# Side-chain replacements in an antibody Fv against a Hint domain-containing protein

The target is a Hedgehog/Intein (Hint) domain-containing protein, or possibly one domain of it: MPLRNRVLPTGEIVADPARGTLTGNRGILVASDGRMMSRQWAGKAWITCVLEFQNRRRPVAQPHTWTELFFLDEAVAFAAGHRPCAYCRRADYTAYRDRFPGAPKAVEMDAILHAERLDRREKRLHECPLDDLPDGAFILHERAPHLVSGDGLLPYAPHGYLQAIPRRSGSAMVLTPPATLTVLAHGYRPLLHPTARAPR

The starting Fv: VH: QVQLVQSGAEVKKPGASVKVSCKASGYDLEDSFSNWMRQAPGQGLEWMGWIGREYGGLKYADKFQGRVTFTLDTSISTAYMELSRLRSDDTAVYYCARDDDNIMVLAYWGQGTLVTVSS VL: DVVMTQSPLSLPVTLGQPASISCRSSQSLVHTNGVILLHWYLQKPGQSPQLLIYKASKLASGVPDRFSGSGSGTDFTLKISRVEAEDVGVYYCMQESNIPDTFGQGTKLEIK

Predicted complex (target, then binder):
């Protein structure tokens, strides 16, 4: 049975057997007795790391260590409100911070992202003209997450992106936090799952 | 303004452990991390790993995995490196280093701690 | 692991003359988003390393403008336009674009 450690673009953590391309954490989510806690985060630093760095060294759900979470790709992680880790993804962190509004230090970035990603304990959505959104943004379209990619929208599924549908005009309900939209608009290239170019 | 002051030189026998401290001043430690390097006599620099306050901010270079432990005591602005089961080829100057947060590059280095391992 | 290879390993230079140090990486250090985390350090005799050049070409604070860095991909160069007595020491290139972080072997600059 898969663990409850897969992150959707909505930020929700679910159990799913699909393998992602990116790992991360939101702090310690495992109790001292090894059981998963009900809380969805333990601090404001929501980060992403590469699979080789985290997955190859430690069992999943270990107590007293960061609880590993998994994402289809970086666009999903961004939508959920995560950022590159300053340690294991320093080059990506540097590129992300340089494009972040005001280029603040990590603590301030995390506070801004926390305010943008959550309304209390619920995912915060942002309304924006669809034509203004950069590639790599995630929206809710017909109650389902879709990746903005060129002239199209790619429906998200845990195992990969599905066949593109036309990008329409009008307003969109955006999952990706506004500060991260600025990062994408300034040319940050997120690590995308291969199905973003060859949909299923 | 930023200073990293390391603990003094140590002489150890093979099989022992050593714990080197690195105290920071003039700098806020809350979101910083410390790197550890060493330099054997007459040789170049070797990266040993890092530790930071973010969960997931702990990495040991493969060569030292299982023998080295990094810890932080943020209440006294101090990082520690402990190396166990010392061998004569662990004789080196050990350095801590930290980022300049404005440029995100290791710009602040401690003065180094000589550890001599001899019988 | 990314292997960093410096050339030359020993560099005797006459005071006031230019010097050039090469650093080659075993794989490209250019990241997807164009970031290059390649840095140059000087370790003067009896001292800890000090940052000279960061991100391939940027001068660290307090470093004289007779130092410059260049390069991309796998080939990087540190230049000193006019060597002074205070420039004596061992120069290291270091990369942190790829884990683990790695250093070149060092280039010992001496006044001849």
């Amino acid at each position: 049975m898969p663990l409850r450690n897969r992150v959707l673009p909505t930020g929700e953590i679910v159990a799913d057997p699909a393998r992602g391309t990116l790992t991360g954490n939101r702090g310690i989510l495992v109790a001292s007795d090894g059981r998963m806690m009900s809380r969805q985060w333990a601090g404001k630093a929501w980060i992403t790391c590469v699979l080789e760095f985290q997955n190859r060294r430690r069992p999943v759900a270990q107590p007293h260590t960061w609880t590993e979470l998994f994402f289809l790709d970086e666009a999903v992680a961004f939508a959920a409100g995560h950022r590159p880790c300053a340690y294991c993804r320093r080059a990506d962190y540097t590129a992300y911070r340089d494009r972040f509004p005001g280029a603040p230090k990590a603590v301030e970035m995390d506070a801004i992202l926390h305010a943008e990603r959550l309304d209390r304990r619920e995912k915060r959505l942002h309304e924006c003209p669809l034509d203004d959104l950069p590639d790599g943004a995630f929206i809710l379209h017909e109650r389902a997450p879709h990746l903005v990619s060129g002239d199209g929208l790619l429906p998200y599924a845990p195992h990969g992106y599905l066949q593109a549908i036309p990008r329409r005009s009008g307003s969109a309900m955006v999952l990706t936090p506004p500060a991260t939209l600025t990062v994408l608009a300034h040319g940050y290239r997120p690590l995308l799952h291969p199905t973003a170019r060859a949909p299923r | 303004q930023v200073q990293l002051v390391q603990s003094g030189a140590e002489v150890k026998k093979p099989g022992a452990s050593v714990k080197v401290s690195c105290k920071a001043s003039g700098y806020d430690l809350e979101d910083s991390f410390s790197n550890w390097m060493r330099q054997a006599p007459g040789q170049g620099l070797e990266w040993m790993g890092w530790i930071g306050r973010e969960y997931g901010g702990l990495k040991y270079a493969d060569k030292f995995q299982g023998r080295v432990t990094f810890t932080l005591d943020t209440s006294i602005s101090t990082a520690y490196m402990e190396l166990s089961r010392l061998r004569s080829d662990d004789t080196a100057v050990y350095y801590c280093a930290r980022d300049d947060d404005n440029i995100m590059v290791l710009a602040y280095w401690g003065q180094g701690t000589l550890v001599t391992v001899s019988s | 692991d990314v292997v960093m290879t410096q050339s030359p390993l020993s560099l005797p230079v006459t005071l006031g003359q230019p010097a050039s140090i090469s650093c080659r990486s075993s794989q490209s250090l250019v990241h997807t988003n164009g970031v290059i985390l390649l840095h140059w350090y000087l370790q003067k005799p009896g001292q800890s390393p000090q940052l000279l050049i960061y991100k391939a070409s940027k001068l660290a604070s307090g470093v004289p403008d007779r130092f410059s860095g260049s390069g991309s991909g796998t080939d990087f160069t540190l230049k000193i336009s006019r060597v002074e007595a205070e420039d004596v020491g061992v120069y290291y290139c270091m990369q942190e674009s790829n884990i683990p972080d790695t250093f070149g072997q060092g280039t010992k600059l001496e006044i001849k």

The site runs from a target loop bearing Arg83 and Tyr87 into a helix bearing Arg90, Asp92 and Arg97, with Phe53, Trp66, Lys105 and Arg189 on nearby loops. VH CDR1 and CDR2 gather around Tyr87, VH CDR3 meets the helix arginines, and VL CDR1 lies over the helix toward Arg189. Binder residues are labelled VH or VL, unlabelled residues are the target's, and numbering is sequential along each chain. All structures and binding changes come from a model's prediction of each variant's interface, not from measurement.

Design 1. VH Arg53Gly, VH Gly57Thr and VL Asn33Pro together give far lower predicted affinity than the starting Fv, which remains the running best. The two VH positions had little contact to lose, whereas VL Asn33 rested against Ala95, Tyr188 and Arg189 and hydrogen-bonded to the Arg189 backbone. Proline cannot make that bond, so it is a suspect, but the variant cannot be placed reliably and no replacement is isolated.

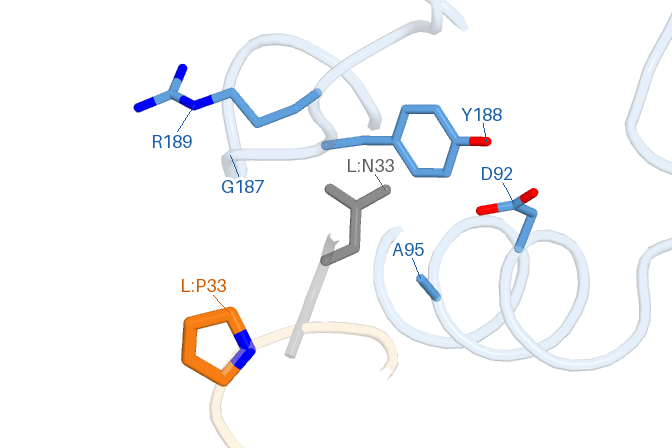
VL Asn33Pro is overlaid on the starting pose near Ala95, Tyr188 and Arg189, with the old side chain gray, the new one orange and target residues blue. In every panel, a dashed line is a polar contact in that particular model; the discussion ignores those that don't recur across predictions.

Design 2. With VH Gly52Tyr, VH Tyr55Phe and VL Leu37Gln, the Fv is expected to be a much weaker binder, and none is kept. VH Tyr55 lay against Trp66 and VL Leu37 against Arg90 and Ala91, while VH Gly52 had no consistent contact. A ring in place of glycine could crowd CDR2, and glutamine could spoil the packing on the helix, but without a trustworthy pose these are guesses.

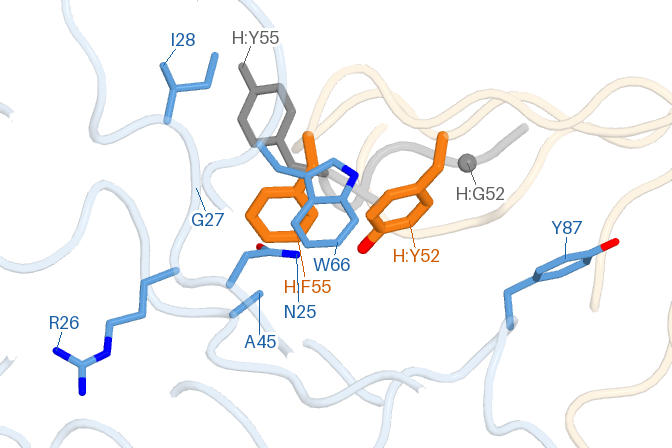
VH Tyr55Phe and VH Gly52Tyr are shown with target residues including Ala45, Trp66 and Tyr87.

Design 3. VL Thr32Arg, in CDR1, is predicted to bind more tightly and becomes the running best. Threonine only grazed Arg189. Arginine lies along Arg189 and Leu191, hydrogen-bonds to the backbones of Arg189 and Pro190, and bonds to Arg189 through its own backbone too. Its reach and hydrogen-bond donors seem to outweigh the packing lost between VL Glu96 and Arg90 and between VL Ile99 and Phe53.

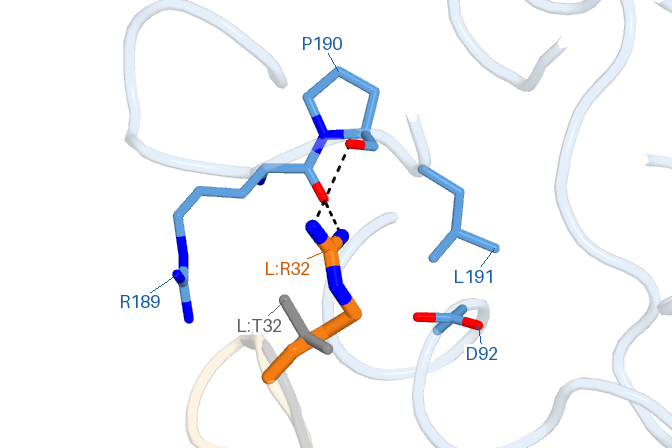
VL Thr32Arg is shown with Asp92, Arg189, Pro190 and Leu191.

Design 4. VL Glu96Met, in CDR3, leaves predicted affinity about level and is not carried forward. A salt bridge to Arg90 gives way to packing and a backbone hydrogen bond, and other packing appears nearby. However, VH Asp99 loses its salt bridge to Arg90 and VH Met104 its backbone bond, so gains and losses may cancel.

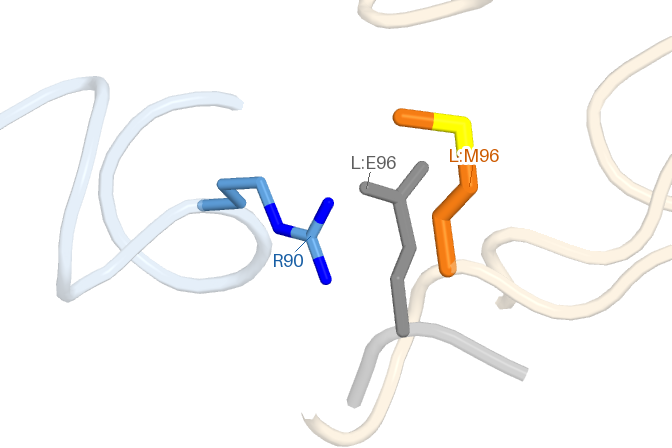
VL Glu96Met is shown beside Arg90.

Design 5. VH Glu54Ile, in CDR2, is predicted to bind about as tightly as the running best, which stands. Although the glutamate paired with Arg83 in the starting model, by now it only brushes Trp66. Isoleucine is similarly peripheral, skimming Trp66 and Cys85.

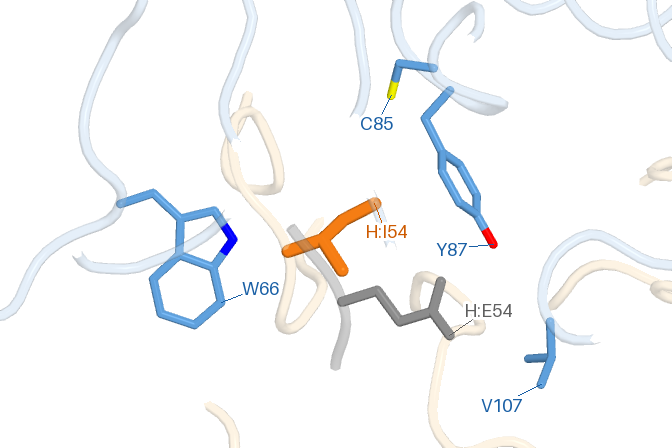
VH Glu54Ile is shown with Trp66, Cys85, Tyr87 and Val107.

Design 6. With VH Phe33Ala, in CDR1, predicted affinity is higher, and the replacement is kept. Alanine preserves both the packing and the backbone hydrogen bond to Tyr87, while VL Ile99 picks up contact with Cys88. The phenyl ring appears dispensable. A smaller residue may let Tyr87 settle more comfortably, though the contacts alone hardly explain the gain.

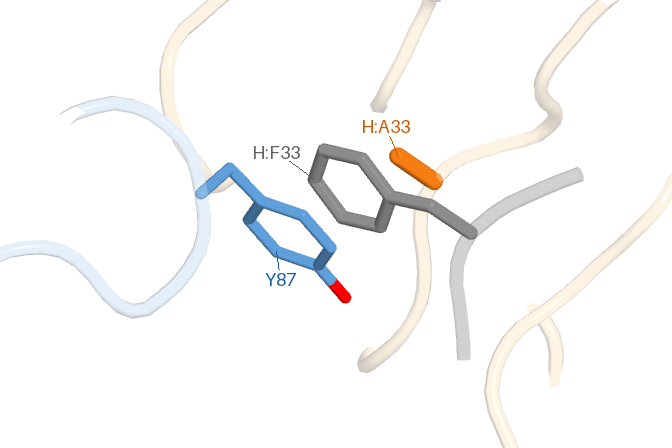
VH Phe33Ala is shown beside Tyr87.

Design 7. Combining VH Asn102His, VL Glu96Ala and VL Ile99Gln yields an Fv predicted to bind more weakly, so the running best is unchanged. Histidine keeps the backbone bond to Arg97 but drops the hydrogen bond to Lys105, and alanine gives up the Arg90 salt bridge. Glutamine trades Cys88 packing for a bond to the Tyr87 backbone. Elsewhere, VL Asn33 loses a backbone bond to Arg99, and VL Arg32 pairs with Asp92 but nears the like-charged Arg89. The lost polar contacts may be responsible, though their effects cannot be separated.

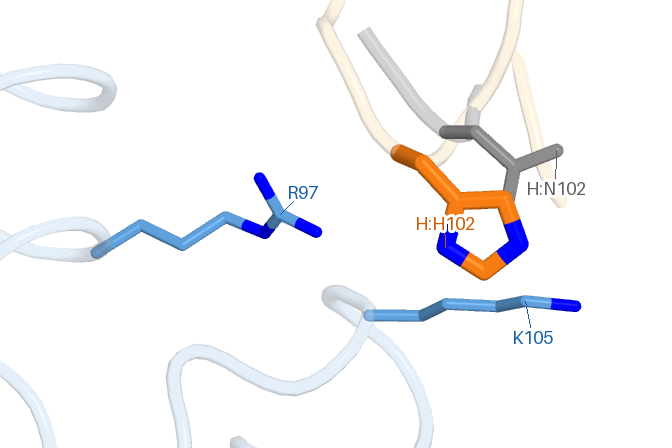
VH Asn102His is shown with Arg97 and Lys105.

Design 8. The VL Arg32Lys variant is expected to be a weaker binder, and arginine stays. Lysine still reaches Leu191 and the Arg189 backbone, and even adds a salt bridge to Asp92. It loses the packing against Arg189 and the hydrogen bond made through its own backbone. This suggests that arginine's broad, flat guanidinium group offers a fit that positive charge alone does not.

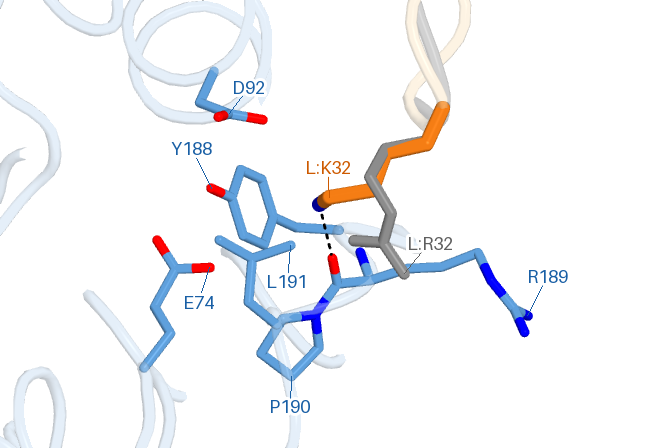
VL Arg32Lys is shown with target residues including Asp92, Arg189 and Leu191.

Design 9. VH Tyr55Glu, VH Gly56Ser and VH Met104Asp together give higher predicted affinity, and all three enter the running best. At this stage the tyrosine lay against Ala45, Ile47 and Tyr87 and hydrogen-bonded to Asp110. Glutamate fits against Ile47, Cys85 and Tyr87, forms a salt bridge with Arg83 and bonds to the Ala86 backbone, despite the nearby negative charge of Asp110. Serine meets Tyr87, where glycine only grazed Cys85. Aspartate exchanges methionine's packing against Tyr87 and Tyr93 for a salt bridge to Arg97, keeping the backbone bond to Arg90. Matching acids to this arginine-rich surface plausibly helps, but no single replacement can take the credit.

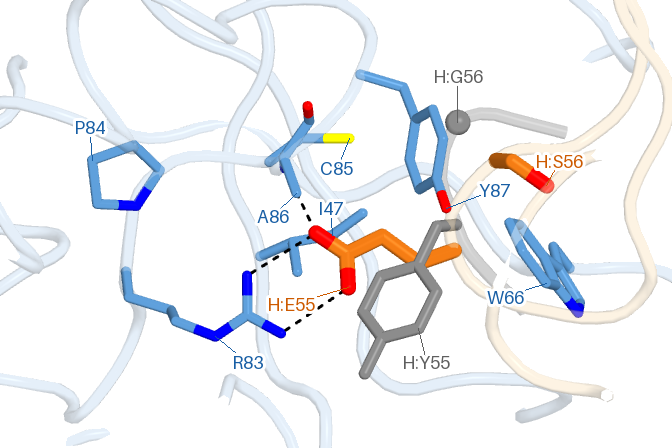
VH Tyr55Glu and VH Gly56Ser are shown with Ile47, Trp66 and the loop from Arg83 to Tyr87.

Design 10. VH Glu54Tyr makes no appreciable difference to predicted affinity and is left behind. Like the glutamate, the ring makes only glancing contact with Trp66, so the added aromatic surface finds little use.

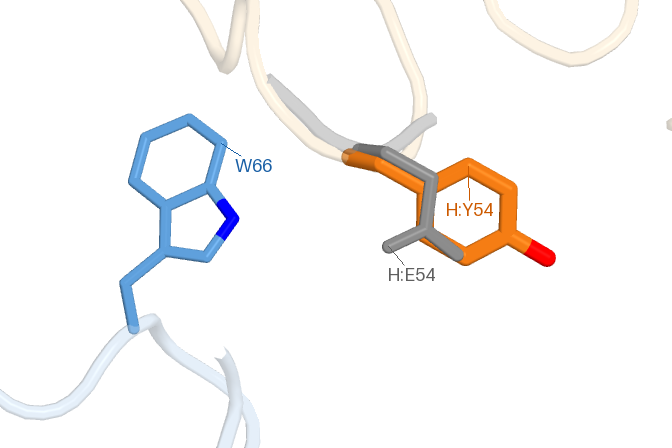
VH Glu54Tyr is shown beside Trp66.

Design 11. An Fv carrying VH Ser56Asn, VH Asp99Gln and VL Glu96Met is predicted to bind more weakly and is set aside. Asparagine still rests on Tyr87, but neighbouring VH Glu55 loses its hold on Arg83, Cys85 and Ala86. Glutamine forfeits the salt bridge to Arg90, which instead pairs with VL Asp101. Methionine packs and makes a backbone bond with Arg90, which the glutamate by now scarcely reached. Design 4 lost the VH Asp99 bridge at no net cost, so the disturbance in VH CDR2 may matter here, although the cause is not isolated.

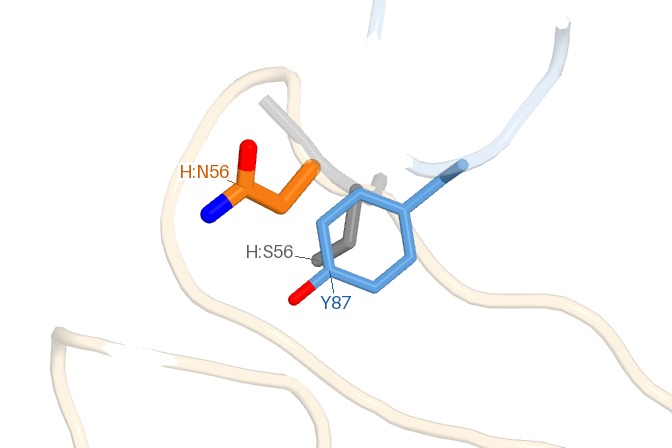
VH Ser56Asn is shown beside Tyr87.

Design 12. After VH Asn102Asp, in CDR3, predicted affinity is essentially unchanged, and asparagine is retained. The backbone bond to Arg97 persists, and the hydrogen bond to Lys105 becomes a salt bridge. The cost of stripping water from a carboxylate may offset the added attraction.

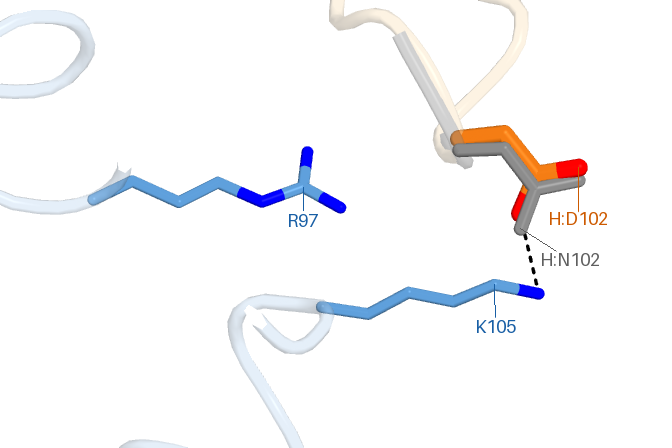
VH Asn102Asp is shown with Arg97 and Lys105.

Design 13. VH Ser32Leu, in CDR1, is expected to bind about as well as the running best and does not displace it. Both side chains stay at the fringe of Tyr87, and the larger one adds no real packing.

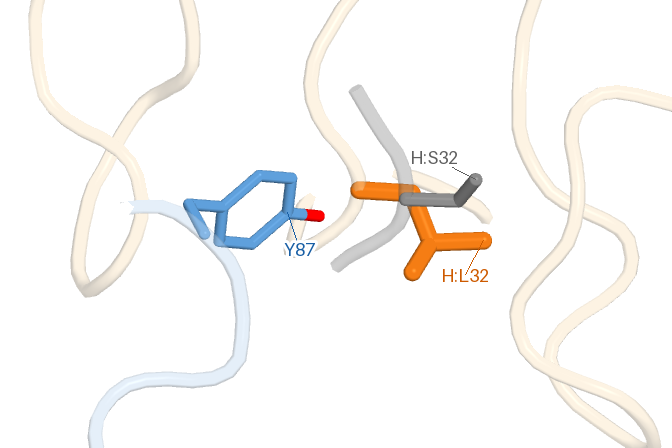
VH Ser32Leu is shown beside Tyr87.

Design 14. VH Arg53Leu, VH Glu54Tyr and VH Leu58Ile, all in CDR2, leave predicted affinity much the same, and none is adopted. The first two positions only skim Trp66, before and after. Isoleucine reaches Pro59 where leucine had no lasting contact, without evident benefit to the combination.

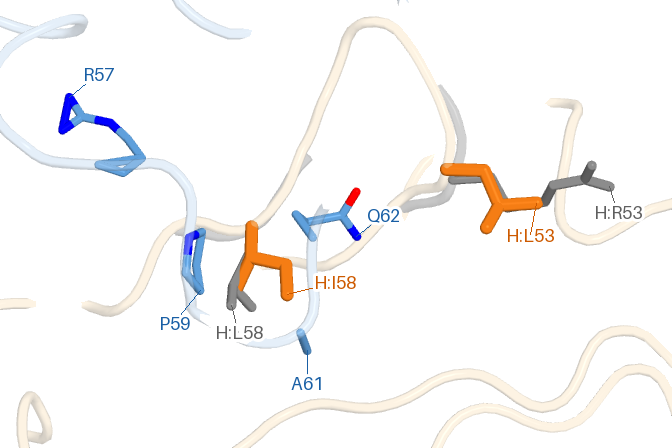
VH Leu58Ile and VH Arg53Leu are shown with Arg57, Pro59, Ala61 and Gln62.

The best overall is design 9, which carries VH Phe33Ala, VH Tyr55Glu, VH Gly56Ser, VH Met104Asp and VL Thr32Arg. Its interface is modelled with confidence, and its predicted affinity is far higher than that of the starting Fv.

Its sequence: VH: QVQLVQSGAEVKKPGASVKVSCKASGYDLEDSASNWMRQAPGQGLEWMGWIGREESGLKYADKFQGRVTFTLDTSISTAYMELSRLRSDDTAVYYCARDDDNIDVLAYWGQGTLVTVSS VL: DVVMTQSPLSLPVTLGQPASISCRSSQSLVHRNGVILLHWYLQKPGQSPQLLIYKASKLASGVPDRFSGSGSGTDFTLKISRVEAEDVGVYYCMQESNIPDTFGQGTKLEIK

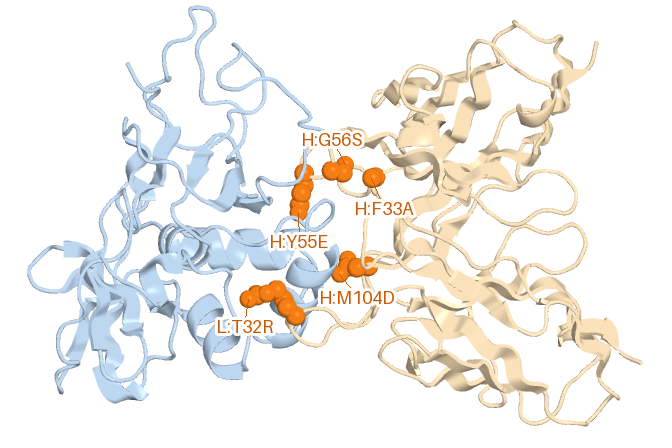
The final complex is shown with the target pale blue, the binder pale orange and side chains that differ from the start as orange spheres.

The predictions favor a binder that meets this target's basic residues with well-placed acids: VH Glu55 at Arg83, VH Asp99 at Arg90, VH Asp104 at Arg97 and VH Asp101 at Lys105, with either asparagine or aspartate at VH 102. Around Tyr87 they favor a small alanine at VH 33, alongside VH Trp50 and VH Ser56. The choices at VH 55, 56 and 104 are supported only as a set. On the VL side, they favor arginine at VL 32 against the loop from Arg189 to Leu191, while VL His31, VL Asn33, VL Val35 and VL Leu37 cover the helix.

They argue against lysine at VL 32 and against combinations that strip polar contacts from Arg83 or Lys105. Proline at VL 33, glutamine at VL 37 and bulk at VH 52 also deserve caution, though each appears only alongside other replacements. The larger or more hydrophobic side chains tried at the rim, at VH 32, 53 and 54, bring no predicted gain.